# Substitutions in a nanobody against a cytoplasmic protein

The target, named as a cytoplasmic protein: MLNKEQIIKLTQVTMPFGKYSGRVLIDLPEEYLLWFERKDGFPKGELGELMALSLAMKIEGLDEVIRPLKYRR

The starting nanobody (VHH), numbered sequentially along its chain: QVQLQESGGGLVQAGGSLRLSCTTSGFTFSIWAYSWFRQAPGEEREFVGAISGRDGSTDYADSVKGRFTISRDNAKNTFYLQMNSLKTEDTAVYYCAKAKGSLGSSSESKYDYWGQGTQVTVSS

Structure prediction before any mutation:
Amino acid sequence: MLNKEQIIKLTQVTMPFGKYSGRVLIDLPEEYLLWFERKDGFPKGELGELMALSLAMKIEGLDEVIRPLKYRR
Amino acid sequence: QVQLQESGGGLVQAGGSLRLSCTTSGFTFSIWAYSWFRQAPGEEREFVGAISGRDGSTDYADSVKGRFTISRDNAKNTFYLQMNSLKTEDTAVYYCAKAKGSLGSSSESKYDYWGQGTQVTVSS
């Protein structure tokens, strides 16, 4: 079951390093997330969990549904 | 804090069955892959099987195919190893592990958290 707090964080937390540093996690390209997963897996901790969740949402097509949450007041 | 804890190990006669559980906490259970590994005395740790987070697909080492089944219960944050038709060669310490992604792998390097292990002893 998806955690509402984590879903909101996908629209607010930014990537802290790498090719897409500064980009909001839900906006990371699916191909980049797949590459990251296949290379060494996602980082330990909250960042890695949110990256894995972003990929899961994109694979299910749910990223388009939650992306507008970036603009809520 | 992330935790994995195996349970259900013990002594069983050859031909018997045993079910191991791996109870987890401290992370979102449903999105990751999980695996069982085992280590017999004097041996390297070997892959037993894995269950993938995305589609629930399973993969097994050839030595256990058809006898062992991995399943998961997302409501309990737990995954299982059902071991049937046990052989003395299955005697080992069994470890559960959480992957660094949603795809299962036979490579230990793909797993970032491990349980402490549970002993399974199969007597003839």

All structures and outcomes below were computed, not measured in experiments.

## Design 1: Trp32Tyr + Lys100Asn + Ser109Glu

In the starting binder, Trp32 of CDR1 lay against target Gly48, Glu49 and Ala52. In CDR3, Lys100 touched target Gly41 and shared a backbone hydrogen bond with Phe42, while binder Ser109 had no steady partner. In terms of predicted binding, the three substitutions made the binder superior to the start, and all were carried forward.

The pose shifted. Tyr32 hydrogen-bonded to target Gln6 and the Glu49 backbone, Asn100 to the target backbone at Phe42 and Pro43, and Glu109 made a backbone hydrogen bond with target Lys44. Binder Thr28 left target Glu49 and picked up Leu2 and Asn3. The new hydroxyl and amide plausibly suited the exposed polar groups here, though no substitution could be credited alone.

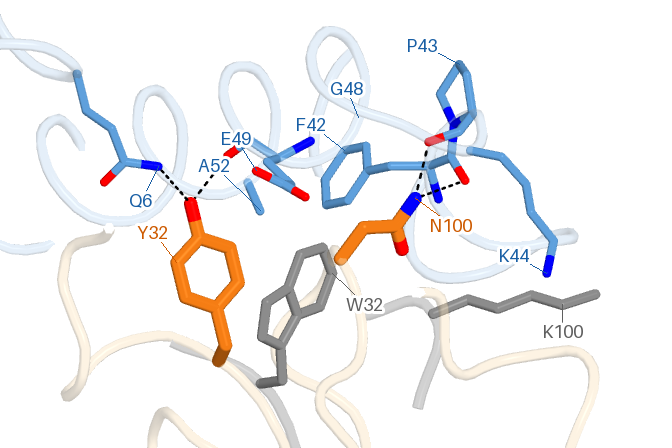
Trp32Tyr and Lys100Asn, with old side chains in gray, new ones in orange and target residues including Gln6, Phe42, Pro43 and Glu49 in blue. Dashes in these pictures mark polar contacts in a single prediction; a bond that most other predictions lack is treated as absent in the text.

## Design 2: Thr28Ile + Asp55Gly + Glu109Thr

Thr28 in CDR1 rested on target Leu2 and Leu53 and hydrogen-bonded to Asn3 and Gln6. Asp55 in CDR2 had no steady contact, and binder Glu109 had its bond to target Lys44. The variant was predicted to associate far less readily than the best design so far.

No reliable pose emerged. Isoleucine keeps threonine's branched shape but lacks its hydroxyl, so lost hydrogen bonds were one possible cause.

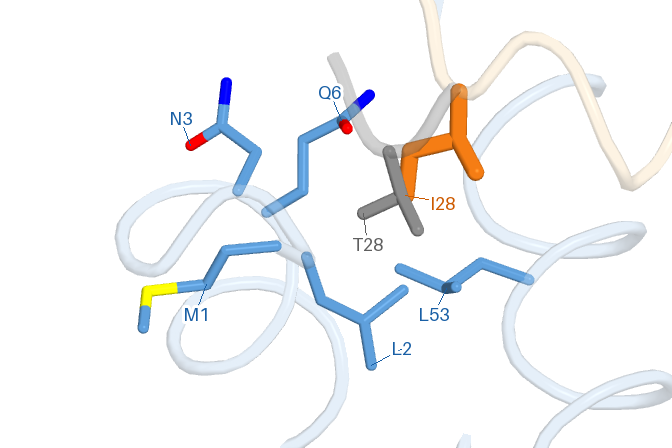
Thr28Ile beside target Leu2, Asn3, Gln6 and Leu53.

## Design 3: Tyr32Trp + Arg54Lys + Gly101Arg

Binder Tyr32 bonded to target Gln6 and Glu49. Arg54 in CDR2 formed a salt bridge with target Glu37 and touched Ile59, while Gly101 in CDR3 grazed target Phe42 and Ala52. The model estimated that these substitutions greatly diminished binding.

The binder could not be placed with confidence. Tryptophan gave up the tyrosine hydroxyl, and arginine may have been too large for a glycine's space, but the effects could not be separated.

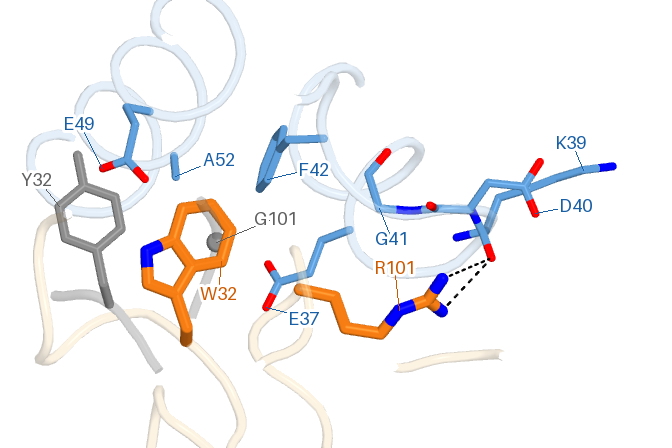
Tyr32Trp and Gly101Arg near target Glu37, Phe42, Glu49 and Ala52.

## Design 4: Ile31Leu + Gly101Ser + Asp112Ser

Ile31 in CDR1 covered target Ala52, Leu53 and Ala56, and binder Gly101 made only glancing contacts. Asp112 in CDR3 formed a salt bridge with target Lys44 and bonded to the Gly45 backbone. With these substitutions introduced, the computed verdict was impairment.

In a shifted pose, Leu31 kept only target Ala52, Ser101 met target Glu37, and Ser112 hardly reached target Lys44. Binder Thr28 slipped back toward target Glu49. Thinner hydrophobic packing and a looser hold around the target lysine probably outweighed the new contacts.

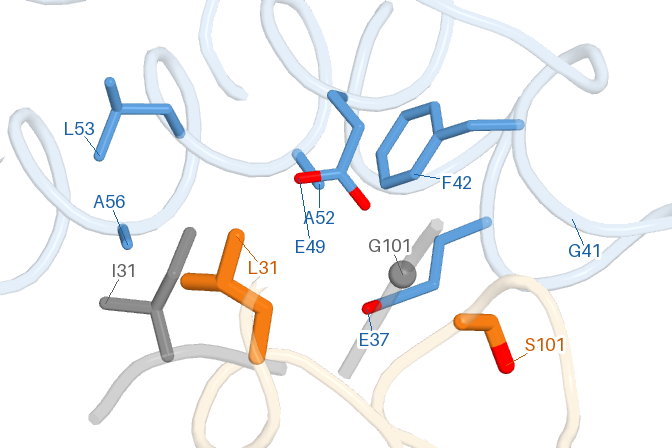
Ile31Leu and Gly101Ser with target Glu37, Phe42, Ala52, Leu53 and Ala56.

## Design 5: Phe27Val + Phe29Val + Arg54Asn

This design looked at two CDR1 rings and the Arg54 salt bridge to target Glu37. Binder Phe27 brushed target Asn3 and Gln6, and binder Phe29 brushed target Met1. The predicted call was sharply reduced binding.

There was no trustworthy pose. Neutral asparagine could not keep the salt bridge, and the smaller valines may have left CDR1 poorly supported.

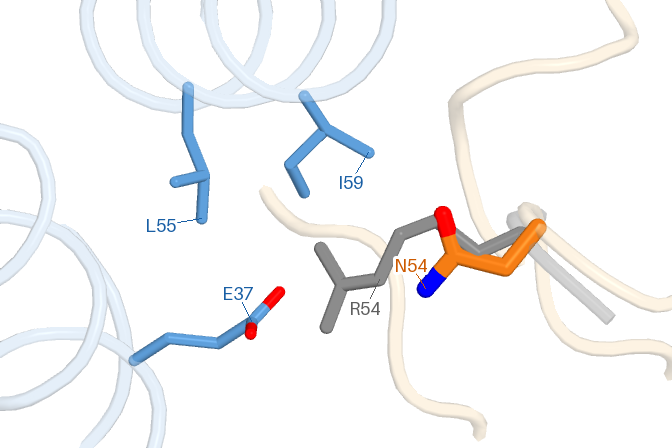
Arg54Asn laid onto the earlier design's pose, with target Glu37, Leu55 and Ile59.

## Design 6: Phe27Ile + Ile31Val + Tyr32Thr

All three positions lay in CDR1: Phe27 at the rim, Ile31 on the target helix around Leu53, and Tyr32 between target Gln6 and Glu49. For binding the target, the variant was expected to be far inferior to the best design so far.

Its placement was uncertain. Every side chain had shrunk, so the loop may no longer have filled the space against the helix.

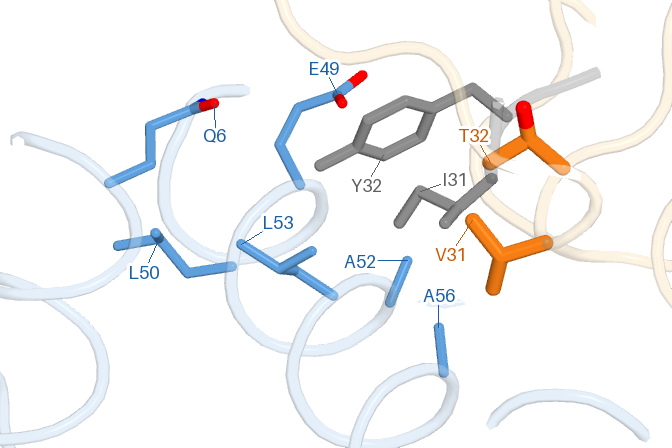
Ile31Val and Tyr32Thr facing target Gln6, Glu49, Ala52, Leu53 and Ala56.

## Design 7: Asn100Leu + Ser106Gly + Lys110Asp

In CDR3, Asn100 bonded to the target backbone at Phe42 and Pro43, and Lys110 to that of target Asp40. Binder Ser106 had no lasting contact. This variant was modelled as associating much less readily than the best design so far.

The model settled on no pose. Neither leucine nor a charged aspartate can donate a side-chain hydrogen bond, which likely left the target loop without partners.

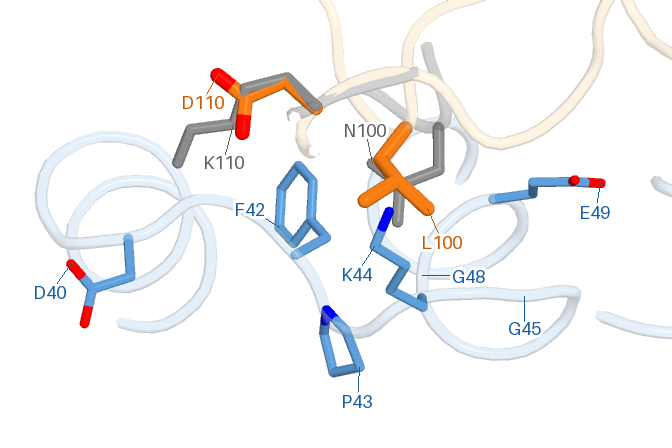
Asn100Leu and Lys110Asp overlaid on the earlier pose, along target Asp40, Phe42, Pro43 and Lys44.

## Design 8: Phe27Leu

Binder Phe27, which only skimmed target Asn3 and Gln6, was changed alone. The model estimated that leucine diminished binding by a wide margin.

No dependable pose remained, and such faint contacts did not explain the loss. The ring may have held CDR1 in shape, as aromatic residues at this position often do.

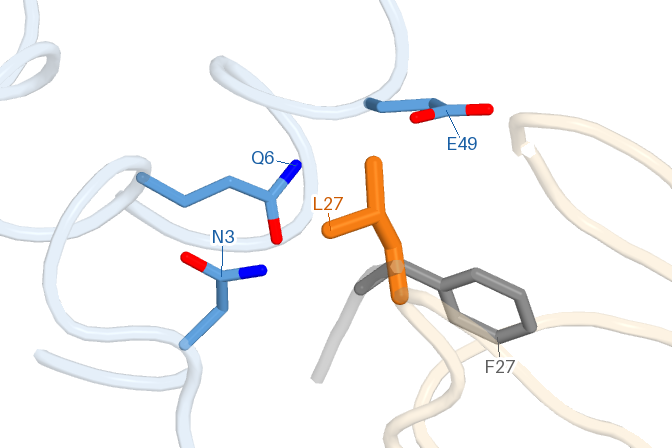
Phe27Leu near target Asn3, Gln6 and Glu49.

## Design 9: Phe27Asp

The same binder ring, beside target Asn3 and Gln6, was replaced by a small acid. The predicted verdict was severe impairment.

Asp27 lightly touched target Met1, Asn3 and Gln6. Binder Asn100 even gained a hydrogen bond to target Gly45, and binder Ser102 bonded to target Glu37. The contacts therefore did not account for the outcome. With both a hydrophobic and a charged replacement faring badly, the ring itself seemed to matter.

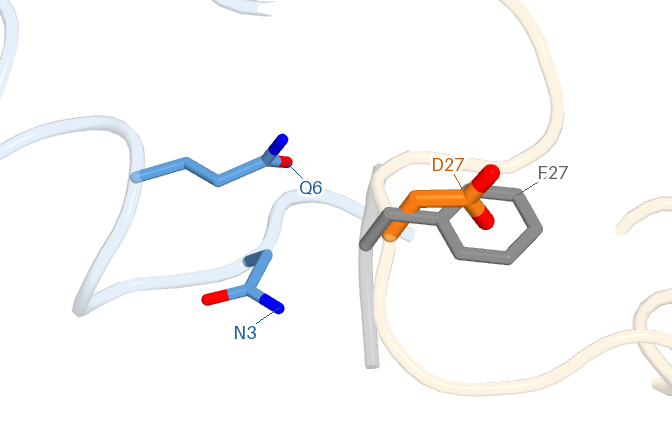
Phe27Asp beside target Asn3 and Gln6.

## Design 10: Ile31Leu + Asn100Leu + Ser106Gly

Binder Ile31 sat on target Ala52, Leu53 and Ala56. In CDR3, Asn100 held the target loop's backbone and Ser106 had no steady partner. In predicted binding, the variant was far inferior to the best design so far.

It lacked a convincing pose. Each substitution had already appeared in an unfavorable combination, and losing the Asn100 amide was a plausible contributor.

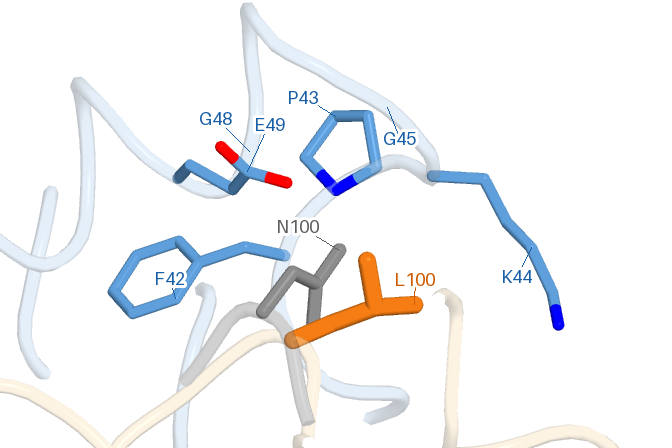
Asn100Leu set onto the earlier pose, with target Phe42, Pro43, Gly48 and Glu49.

## Design 11: Phe29Leu

Binder Phe29 made only a marginal contact with target Met1. The leucine variant was predicted to associate far less readily than the best design so far.

The complex could not be modelled confidently, and direct contacts offered no explanation. Like Phe27, this ring probably supported CDR1 from within, positioning the neighbors that met the target.

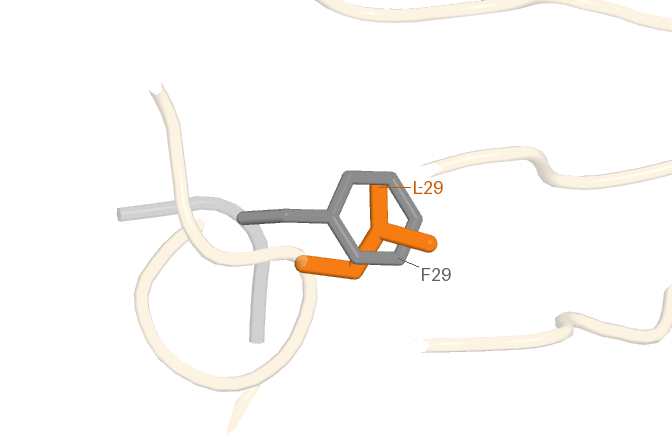
Phe29Leu laid onto the earlier pose, with no target residue close enough to draw.

## Design 12: Thr28Glu + Tyr32Phe + Arg54Gly

Binder Thr28 and Tyr32 both hydrogen-bonded to target Gln6, and binder Arg54 paired with target Glu37. By the model's estimate, the substitutions strongly diminished binding.

No clear pose was found. Two hydroxyls and a salt bridge had gone together, and any of those losses could have contributed.

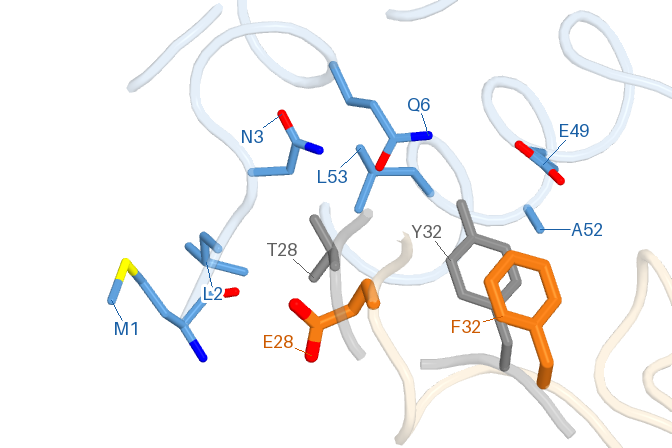
Thr28Glu and Tyr32Phe among target Leu2, Asn3, Gln6, Glu49 and Leu53.

## Design 13: Asn100Leu

Binder Asn100 bonded to the backbone of target Phe42 and Pro43 while resting against Gly48 and Glu49. With leucine introduced alone, the computed verdict was a large impairment.

The pose became unreliable. Leucine is close to asparagine in size, which pointed to hydrogen bonding as the missing property. This substitution could have sufficed for the outcomes of designs 7 and 10, leaving the effect of its companions there unknown.

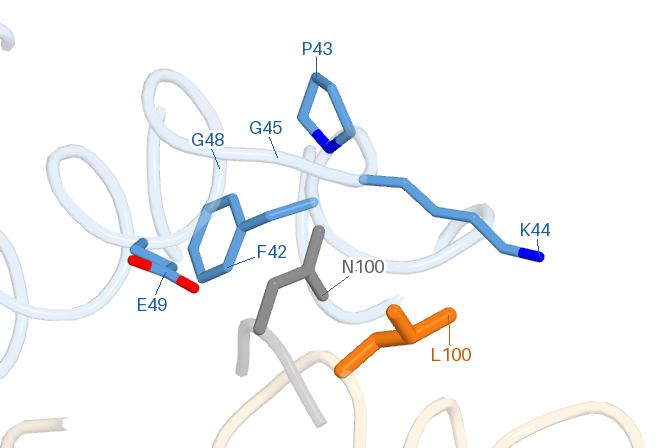
Asn100Leu against target Phe42, Pro43, Gly48 and Glu49.

## Design 14: Thr28Ile + Ala33Asn + Glu109Thr

Here the positions examined were binder Thr28, bonded to target Asn3 and Gln6, binder Ala33, with no steady contact, and binder Glu109, bonded to target Lys44. The predicted call was greatly reduced binding.

No firm placement resulted. Design 2 shared Thr28Ile and Glu109Thr, casting suspicion on that pair without distinguishing between them.

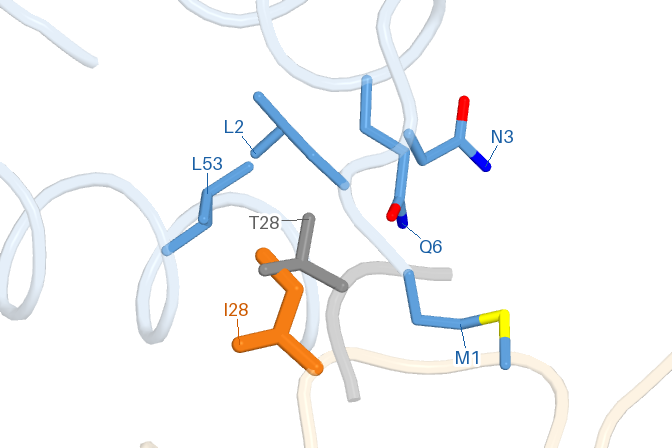
Thr28Ile with target Met1, Leu2, Asn3, Gln6 and Leu53.

## Design 15: Phe29Ser + Tyr32Arg + Asn100Thr

Binder Phe29 grazed target Met1, while binder Tyr32 and Asn100 both leaned on target Glu49 and bonded to the target backbone. The substitutions were predicted to make the binder far inferior to the best design so far.

There was no dependable structure to inspect. Two of these positions had been sensitive to single changes, so several losses may have combined.

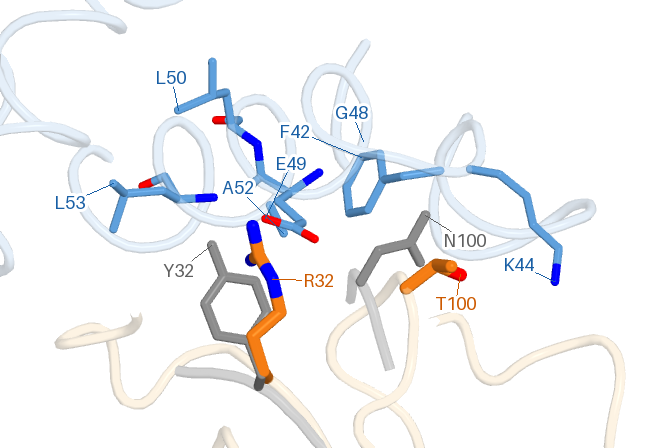
Tyr32Arg and Asn100Thr superimposed on the earlier pose, near target Phe42, Gly48, Glu49 and Ala52.

## Design 16: Asp112Glu

Binder Asp112 lay against target Lys44 in a salt bridge, bonded to the Gly45 backbone and sat near the like charge of Glu49. The glutamate variant was predicted to associate far more readily than the best design so far, and the substitution was carried forward.

Glu112 kept the packing against target Lys44 and the bond to Gly45, still close to Glu49. The salt bridge disappeared, as did binder Glu109's bond to target Lys44, so these contacts did not explain the gain. Perhaps the extra methylene let the carboxylate reach the backbone with less strain.

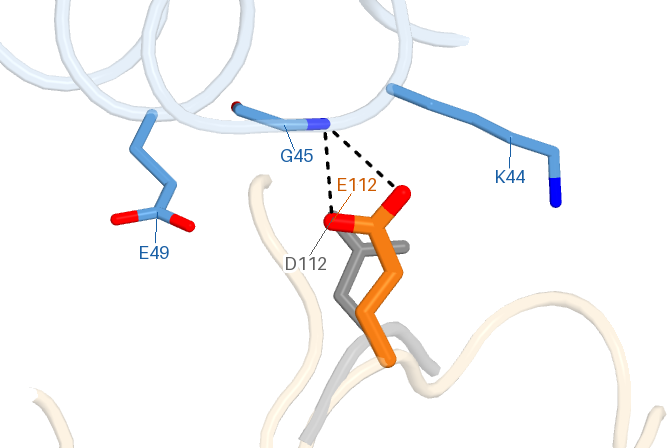
Asp112Glu beside target Lys44, Gly45 and Glu49.

## Design 17: Phe27Leu + Tyr32Arg + Tyr113Phe

Binder Phe27 skimmed target Asn3 and Gln6, and binder Tyr32 bonded to target Gln6 and the Glu49 backbone. Tyr113 in CDR3 leaned on and hydrogen-bonded to that same glutamate. The model estimated that binding fell far below that of design 16.

No credible pose emerged. Phe27Leu had been damaging alone, so the cost of replacing either tyrosine could not be judged.

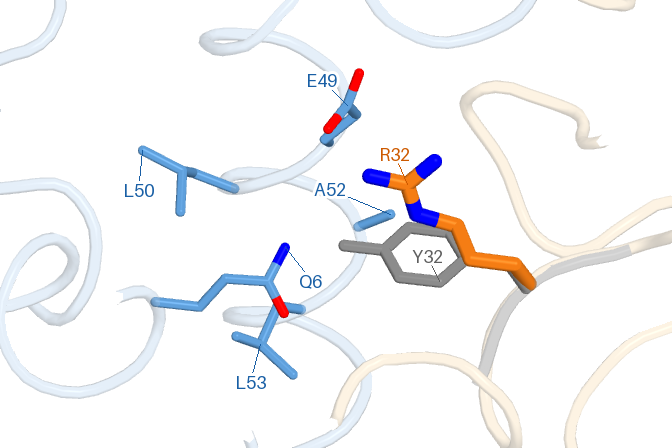
Tyr32Arg placed onto the earlier pose, with target Gln6, Glu49, Leu50, Ala52 and Leu53.

## Trp32Tyr + Lys100Asn + Ser109Glu + Asp112Glu

Design 16, carrying these four substitutions, was the best overall. It was predicted to bind far better than the start, with a confidently modelled interface.

Its sequence: QVQLQESGGGLVQAGGSLRLSCTTSGFTFSIYAYSWFRQAPGEEREFVGAISGRDGSTDYADSVKGRFTISRDNAKNTFYLQMNSLKTEDTAVYYCAKANGSLGSSSEEKYEYWGQGTQVTVSS

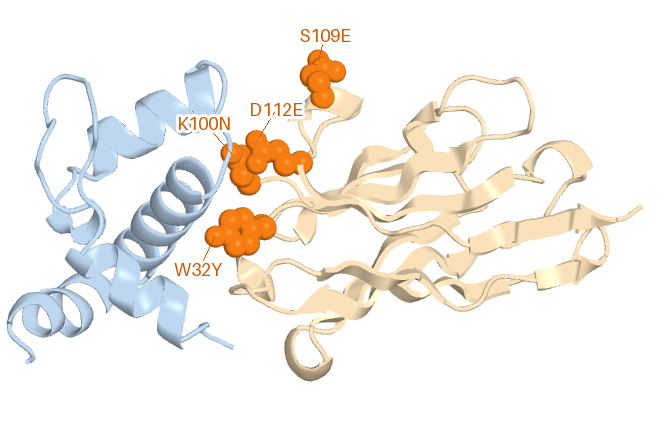
The whole final complex, with the target pale blue, the binder pale orange and side chains that differ from the start as orange spheres.

## What this target wants from a binder

Against the target's N-terminal end and helices, the predictions favored a CDR1 mixing hydroxyls with hydrophobic packing: Thr28 bonding to target Asn3 and Gln6, Tyr32 linking target Gln6 and Glu49, and Ile31 covering target Ala52, Leu53 and Ala56. In CDR2, Arg54 supplied a positive charge for target Glu37. These positions changed only in combinations, so their individual preferences remained inferences.

Along the target loop from Asp40 to Gly45, the predictions favored polar CDR3 side chains able to bond to backbone. The clearest evidence was for asparagine over leucine at binder position 100 and glutamate over aspartate at 112, where length mattered with charge unchanged. Binder Lys110 also bonded to this loop, while binder Leu103 and Tyr113 engaged target Glu37 and Glu49, respectively.

The predictions argued against removing these hydrogen-bonding groups, shrinking several contact residues at once, or replacing binder Phe27 or Phe29. Those two rings hardly met the target, yet even leucine at either position cost much of the predicted binding.